# Design review: a nanobody against a Listeria floridensis DUF1433 domain-containing protein

Target, the DUF1433 domain-containing protein from Listeria floridensis: MKNQEKELIQEQKPRIEKFLNYNFNNIKSISLTNTYTNPTGVVHIEGYINDDKKLWIDAAVSGKNGVEVVNVTNYIDDHYVKPQYRYKFKNVTDIETEEKAKKKESSSTTTPKKRTFSSRYLR

Starting nanobody, numbered sequentially along the chain: QVQLQESGGGLVQAGGSLRLSCAASGSTLSNALVDWDRQAPGKQRELVATIFRNGSTDYADSVKGRFTISRDNAKNTVYLQMNSLKPEDTAVYYCNAYIFTSSGRLLDYWGQGTQVTVSS

Backbone model:
Amino acid sequence: MKNQEKELIQEQKPRIEKFLNYNFNNIKSISLTNTYTNPTGVVHIEGYINDDKKLWIDAAVSGKNGVEVVNVTNYIDDHYVKPQYRYKFKNVTDIETEEKAKKKESSSTTTPKKRTFSSRYLR
Amino acid sequence: QVQLQESGGGLVQAGGSLRLSCAASGSTLSNALVDWDRQAPGKQRELVATIFRNGSTDYADSVKGRFTISRDNAKNTVYLQMNSLKPEDTAVYYCNAYIFTSSGRLLDYWGQGTQVTVSS
Repeated sequence: MKNQEKELIQEQKPRIEKFLNYNFNNIKSISLTNTYTNPTGVVHIEGYINDDKKLWIDAAVSGKNGVEVVNVTNYIDDHYVKPQYRYKFKNVTDIETEEKAKKKESSSTTTPKKRTFSSRYLR
Repeated sequence: QVQLQESGGGLVQAGGSLRLSCAASGSTLSNALVDWDRQAPGKQRELVATIFRNGSTDYADSVKGRFTISRDNAKNTVYLQMNSLKPEDTAVYYCNAYIFTSSGRLLDYWGQGTQVTVSS
């Protein structure tokens, strides 16, 4: 694997993992293998899930922050998609926005009401 | 409608050679990921060779050095050159391609298979 290819894959892997784990069930492993540039100049990262090279995935590095959607085969879509996302996936930017909102809401909710020492800070 | 058709199989003596072809209609293979798989009677399907969209190739250890996958974009065909054939290479060989549709979906397609029989 070329150094530039390896660096791009390492940089984008967290976004690919976030998309797949959010929208699909039973993702046990994610392996990213190589890159290519399509005829319009967009770089793609190829890989597979669950140690099965027939469960191919393909992610275009097309957004300002990189990968937003991972393309999956129809087999993956039919057998692994979470029911609520069958008709529309949530892209990485939207997932991150939702996670930030949940963290902010959780912080507000966990503001201590009780008089005893908070265990959140004590382990 | 995309169709893949394998050809070039047959009966050959051990040590011989065959060239399998996978011809596509309804779409181009020029930037597709294409595999050759094989399945012997009573055995699991085995990935034999891959040609990636960037032109790089990969092979199962059992065929490395004997088999070569290649692509001819002008003929919209992927080949498997099989040299130094052994009886254990006897199987049905399948072409499998991963192709983006015009709408951007990634779909996988399979051919019907071609029989290769290697006699000792």

All structures and binding outcomes here are computed predictions, and none has been measured.

## 1. R53G

In the starting design, our first baseline, CDR2 residue Arg53 packs against the target's Tyr36 and forms salt bridges with its Glu46 and Asp58. R53G leaves the binder's predicted hold on the target far looser. The mutant cannot be placed reliably, probably because glycine offers the acidic patch neither charge nor bulk. The baseline stands.

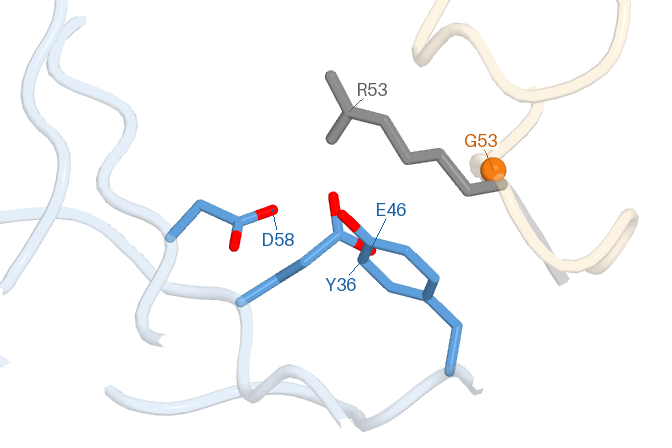
R53G laid onto the baseline's pose, with the old side chain in gray, the new residue in orange and target Tyr36, Glu46 and Asp58 in blue. Throughout, dashed lines are the polar contacts of just the one model drawn; some don't hold up in repeat predictions, and the text doesn't count them.

## 2. L33K

Leu33, in the binder's CDR1, rests on target Trp56. L33K strongly favors binding in the prediction, and the mutant becomes the baseline.

Lysine keeps the Trp56 contact, and binder Leu106 now reaches target Asn71. These small differences hardly explain so large a gain. A positive tip may suit a face that carries acidic residues, though no new salt bridge appears.

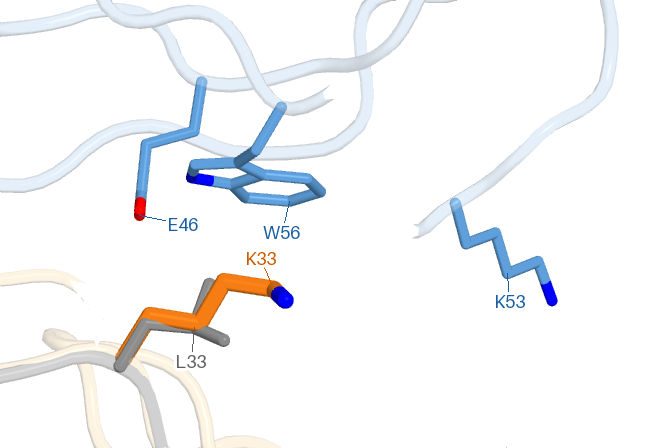
L33K, with target Glu46, Lys53 and Trp56.

## 3. N31E/K33R/F52L

In CDR1, Asn31 grazes target Pro39 and Lys33 lies on target Trp56; in CDR2, Phe52 packs against target Asn34 and Trp56. By prediction, the N31E/K33R/F52L variant may well bind more tightly than the baseline, and all three edits are carried forward.

Glu31 hydrogen-bonds to target Tyr36 and packs on Pro39. Arg33 stays on Trp56 and adds a hydrogen bond to the backbone of target Lys53, despite sitting near the like charge of Lys54. Leu52 makes lighter contact than phenylalanine did, while binder Arg53 and Leu106 settle onto Trp56 and framework Leu47 meets target Lys54. This mutant alone cannot apportion the credit.

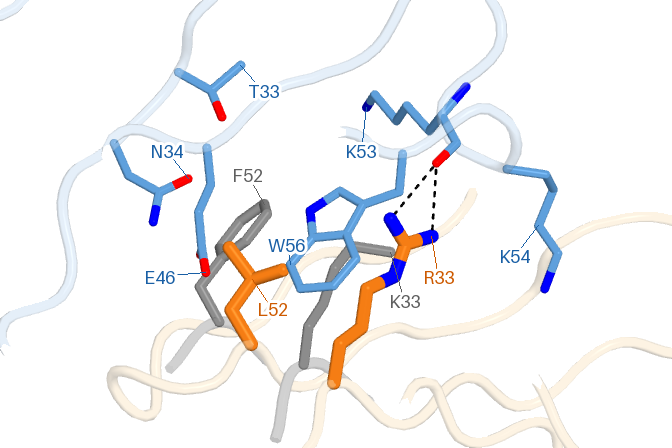
K33R and F52L, with target Asn34, Glu46, Lys53, Lys54 and Trp56.

## 4. E31N

This edit restores asparagine where binder Glu31 hydrogen-bonds to target Tyr36 and packs on Pro39. E31N is a predicted loss for binding, so Glu31 stays.

Asn31 only brushes Pro39, suggesting that glutamate's extra length helps it reach this part of the target. Binder Asn54 also loses its hydrogen bond to the target's Thr35 backbone, and Leu47 leaves target Lys53. A new salt bridge from binder Arg105 to target Asp77 apparently does not compensate.

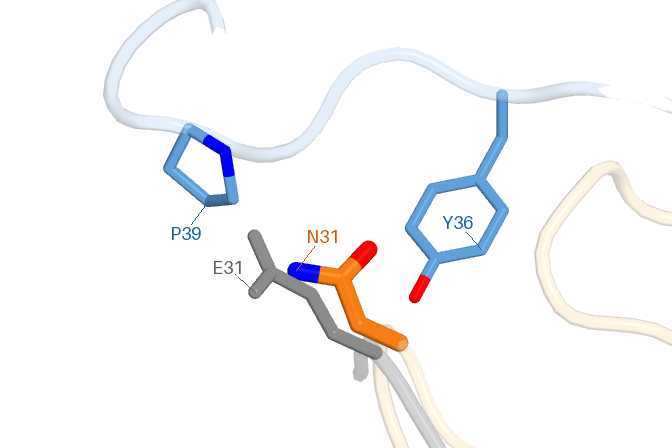
E31N, with target Tyr36 and Pro39.

## 5. E31N/L52F/R53G

Binder Glu31 engages target Tyr36 and Pro39, Leu52 skims Asn34 and Trp56, and Arg53 packs on Tyr36 and Trp56 while pairing with Glu46 and Asp58. E31N/L52F/R53G leaves the modelled hold about as it was, and the baseline is kept.

Asn31 now packs on target Tyr36, Phe52 lies against Asn34 and Trp56, and the Gly53 backbone hydrogen-bonds to Glu46. The loop may be settling into the space arginine vacates, though the contacts do not fully explain the tolerance. Given mutant 1, the cost of removing Arg53 seems to depend on the surrounding sequence.

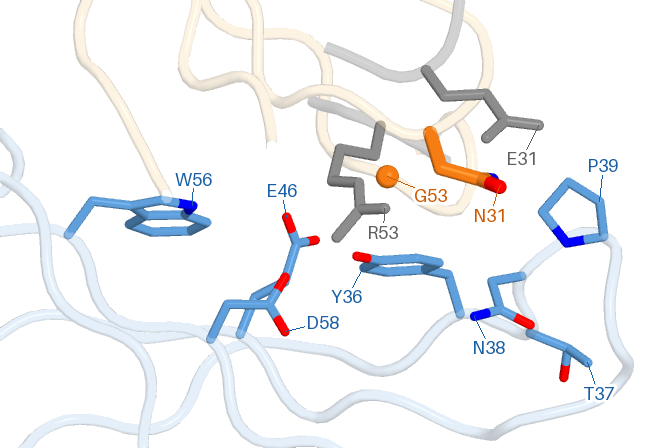
R53G and E31N, with target Tyr36, Pro39, Glu46, Trp56 and Asp58.

## 6. R33K/N96S/S103Q

Binder Arg33 lies on target Trp56 and bonds to the Lys53 backbone. In CDR3, Asn96 hydrogen-bonds to target Lys54, and Ser103 has no persistent partner. R33K/N96S/S103Q is predicted to disfavor binding strongly, and none of it is kept.

Ser96 preserves the Lys54 bond and Gln103 still finds no partner. Lys33 retains the packing but loses the backbone bond, and binder Arg53 comes off Trp56. Position 33 is the natural suspect, although the edits are not separated here.

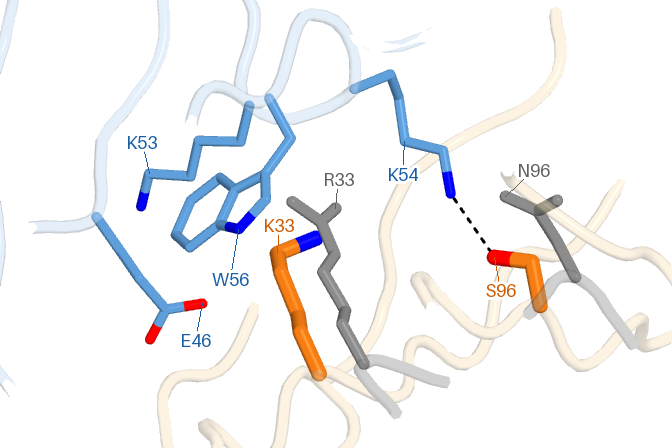
R33K and N96S, with target Glu46, Lys53, Lys54 and Trp56.

## 7. R53W/D58T/G104L

Binder Arg53 spans target Tyr36, Trp56, Glu46 and Asp58. The binder's own Asp58, in CDR2, forms a salt bridge with target Lys53, and CDR3 Gly104 grazes target Asn71. The R53W/D58T/G104L variant may well bind far less tightly, according to the prediction, and the baseline holds.

No dependable arrangement of the complex emerges. Removing complementary charges while adding bulk could be responsible, but no single edit can be blamed.

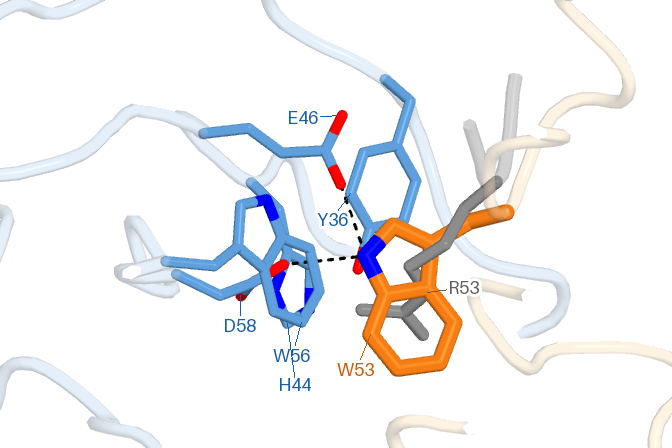
R53W, with target Tyr36, His44, Glu46, Trp56 and Asp58.

## 8. L52F

Binder Leu52 makes only light contact with target Asn34 and Trp56. L52F is a computed loss for binding, so leucine remains.

Phe52 merely brushes Trp56 and no longer touches Asn34. The ring packed well in the starting design and mutant 5, so it may simply fit less comfortably among its present neighbors.

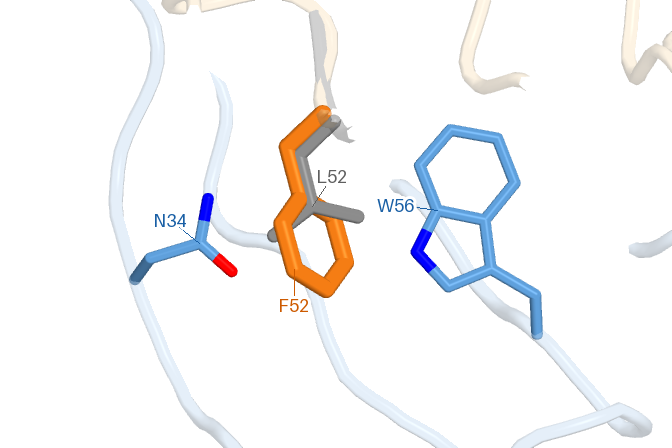
L52F, with target Asn34 and Trp56.

## 9. R33K

This edit keeps the positive charge at binder position 33, where arginine packs on target Trp56 and bonds to the Lys53 backbone. R33K leaves the predicted grip much looser, and Arg33 is retained.

Lysine still lies on Trp56, but the backbone bond is gone. Binder Arg53 and Leu106 leave Trp56, and Asn54 loses target Thr35, with only some new packing in return. Arginine's longer reach and flat guanidinium group probably help organize this area. R33K alone could therefore account for mutant 6.

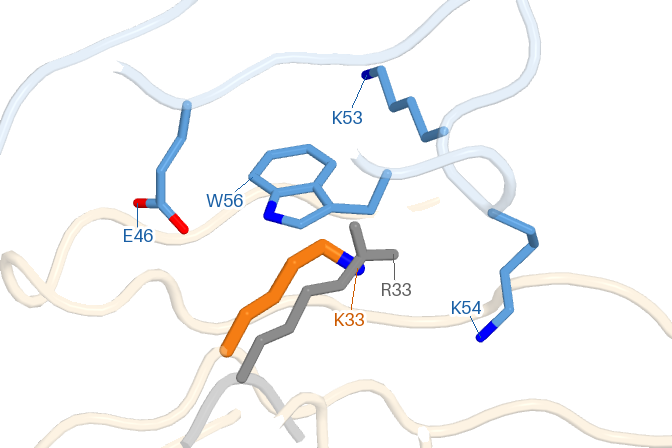
R33K, with target Glu46, Lys53, Lys54 and Trp56.

## 10. Y98M

Tyr98, in the binder's CDR3, hydrogen-bonds to target Lys54, including its backbone, and packs on Trp56 and Thr73. Y98M heavily disfavors binding in the modelled complex and is dropped.

Met98 keeps only the Trp56 contact. Binder Arg53 also loses its salt bridges and its packing on Trp56. Tyrosine's rigid ring and hydroxyl likely steady the wider interface in a way flexible methionine cannot.

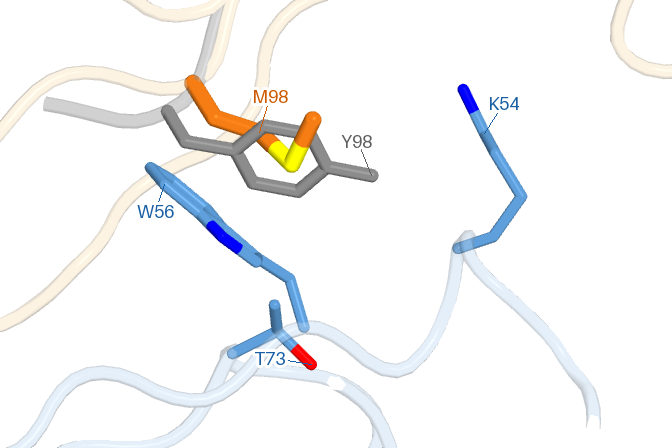
Y98M, with target Lys54, Trp56 and Thr73.

## 11. L52I

Binder Leu52, which skims target Asn34 and Trp56, is exchanged for its isomer. Taken alone, the L52I variant is expected to bind far less tightly, and the baseline is unchanged.

Ile52 grazes target Asn34 and Glu46 but misses Trp56. Binder Arg53 gains a hydrogen bond to Tyr36 yet leaves Trp56, and Asn54 loses the Thr35 backbone. Branching nearer the backbone may displace these CDR2 neighbors. With phenylalanine also disfavored, shape seems to matter more here than hydrophobicity.

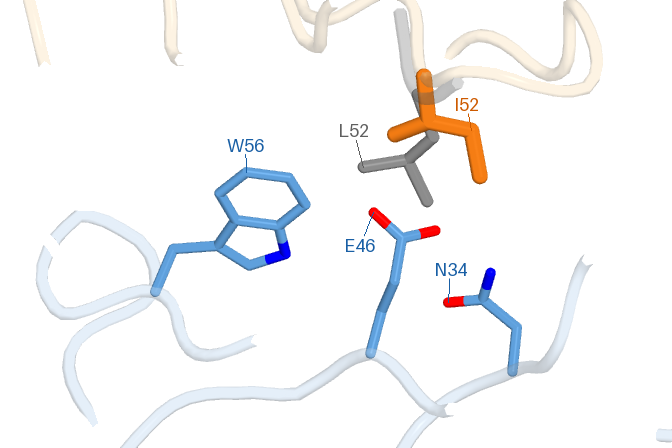
L52I, with target Asn34, Glu46 and Trp56.

## 12. F100Q

Phe100, in the binder's CDR3, packs against target Asp58 and Asn71. F100Q is a predicted gain for binding and joins the baseline.

Gln100 hydrogen-bonds to target Asp58. An amide donor plausibly suits that carboxylate better than a nonpolar ring does, enough to offset binder Leu107 easing away from target Asn74.

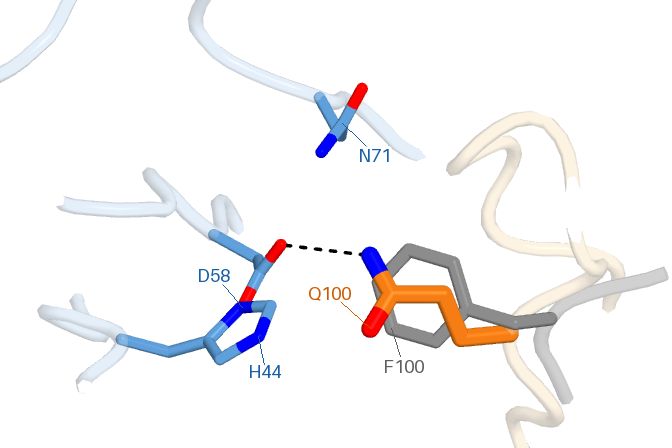
F100Q, with target His44, Asp58 and Asn71.

## 13. N54Q

CDR2 residue Asn54 hydrogen-bonds to the backbone of target Thr35. N54Q leaves the computed hold far weaker, and asparagine stays.

The mutant has no trustworthy docking position, so its contacts cannot be read. A backbone partner has little freedom to move, and one extra methylene may put the amide out of register.

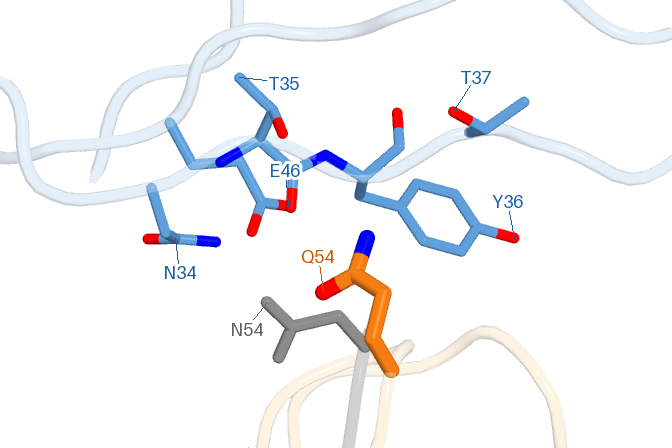
N54Q laid onto the baseline's pose, with target Asn34, Thr35, Tyr36, Thr37 and Glu46.

## 14. E31N/R33L/Q100F

In the current baseline, binder Glu31 packs on target Pro39, Arg33 engages Trp56 and the Lys53 backbone, and Gln100 bonds to target Asp58. Returning all three to their starting residues is predicted to disfavor binding sharply, and the baseline is kept.

The complex cannot be modelled with confidence. The edits are not separated here, but each moves away from a residue favored in an earlier single-edit comparison.

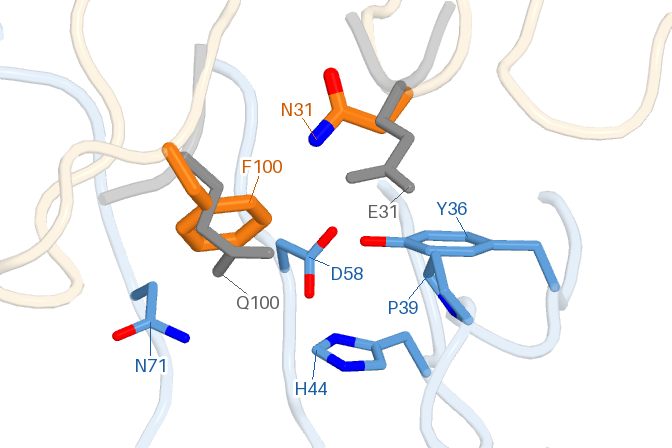
Q100F and E31N, with target Tyr36, Pro39, His44, Asp58 and Asn71.

## 15. L107K

Leu107, in the binder's CDR3, only brushes target Asn74. The prediction is that the L107K variant may well bind much less tightly, so leucine is retained.

Lys107 finds no lasting partner and the binder shifts, breaking the bonds from Asn54 to target Thr35 and from Gln100 to target Asp58. Losing so light a contact hardly explains this; leucine may instead support the shape of CDR3.

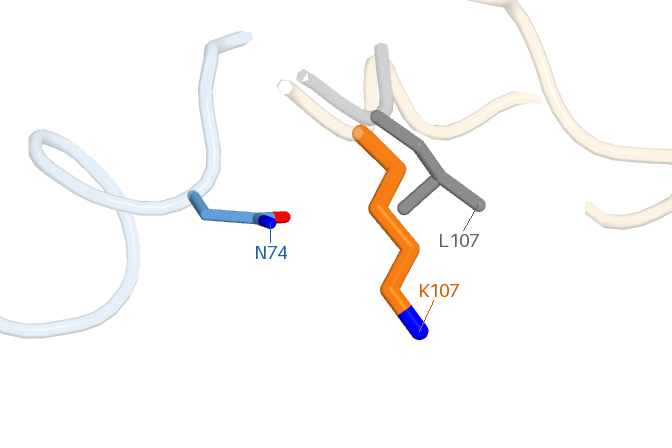
L107K, with target Asn74.

## 16. E31F/R33Q/Y98E

Binder Glu31 rests on target Pro39, while Arg33 and Tyr98 both pack on Trp56 and bond to the backbone at Lys53 and Lys54, respectively. E31F/R33Q/Y98E is a large predicted loss for binding and is not adopted.

No reliable placement is found. Disturbing both Arg33 and Tyr98 around Trp56 is a plausible cause, but the individual contributions are unknown.

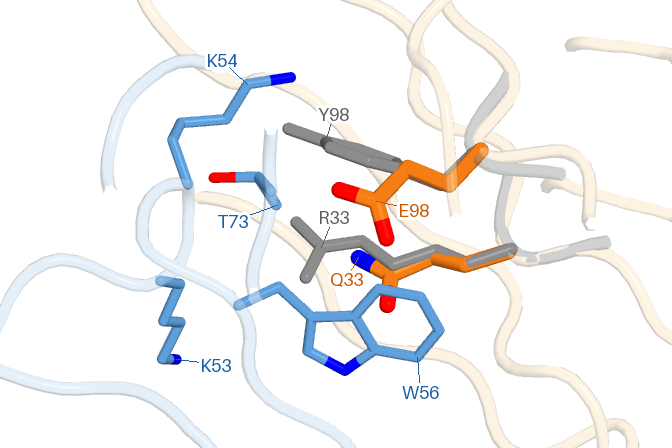
Y98E and R33Q laid onto the baseline's pose, with target Lys53, Lys54, Trp56 and Thr73.

## The resulting design

The best design is mutant 12, which carries N31E/L33R/F52L/F100Q relative to the start. It has a confidently modelled interface and is predicted to bind far better than the starting nanobody.

Final sequence: QVQLQESGGGLVQAGGSLRLSCAASGSTLSEARVDWDRQAPGKQRELVATILRNGSTDYADSVKGRFTISRDNAKNTVYLQMNSLKPEDTAVYYCNAYIQTSSGRLLDYWGQGTQVTVSS

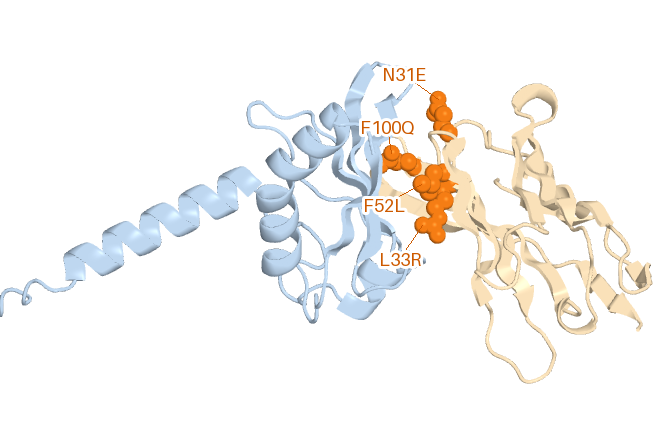
The whole final complex, with the target in pale blue, the binder in pale orange and side chains that differ from the start as orange spheres.

## What this target wants

The predictions favor a binder gathered around target Trp56 and the neighboring Lys53 and Lys54. Arginine at binder position 33 and tyrosine at 98 each combine packing on Trp56 with a hydrogen bond to the target backbone, and Leu106 adds further packing. Binder Asp35, Asp37 and Asn96 meet target Lys54, and binder Asp58 pairs with Lys53, though none was tested alone.

At the target's acidic Glu46 and Asp58, the predictions favor positive or hydrogen-donating side chains: arginine at binder position 53, dispensable in only one combination, and glutamine at 100. They also favor glutamate at 31 beside target Pro39, the short amide of asparagine at 54 for the Thr35 backbone, and leucine at 52 and 107.

They argue against methionine at 98, a nonpolar ring at 100 and lysine at 107. They also warn against assuming that similar residues are interchangeable or that light contacts are free to change: R33K, L52I and N54Q all look conservative, and each carries a large predicted cost.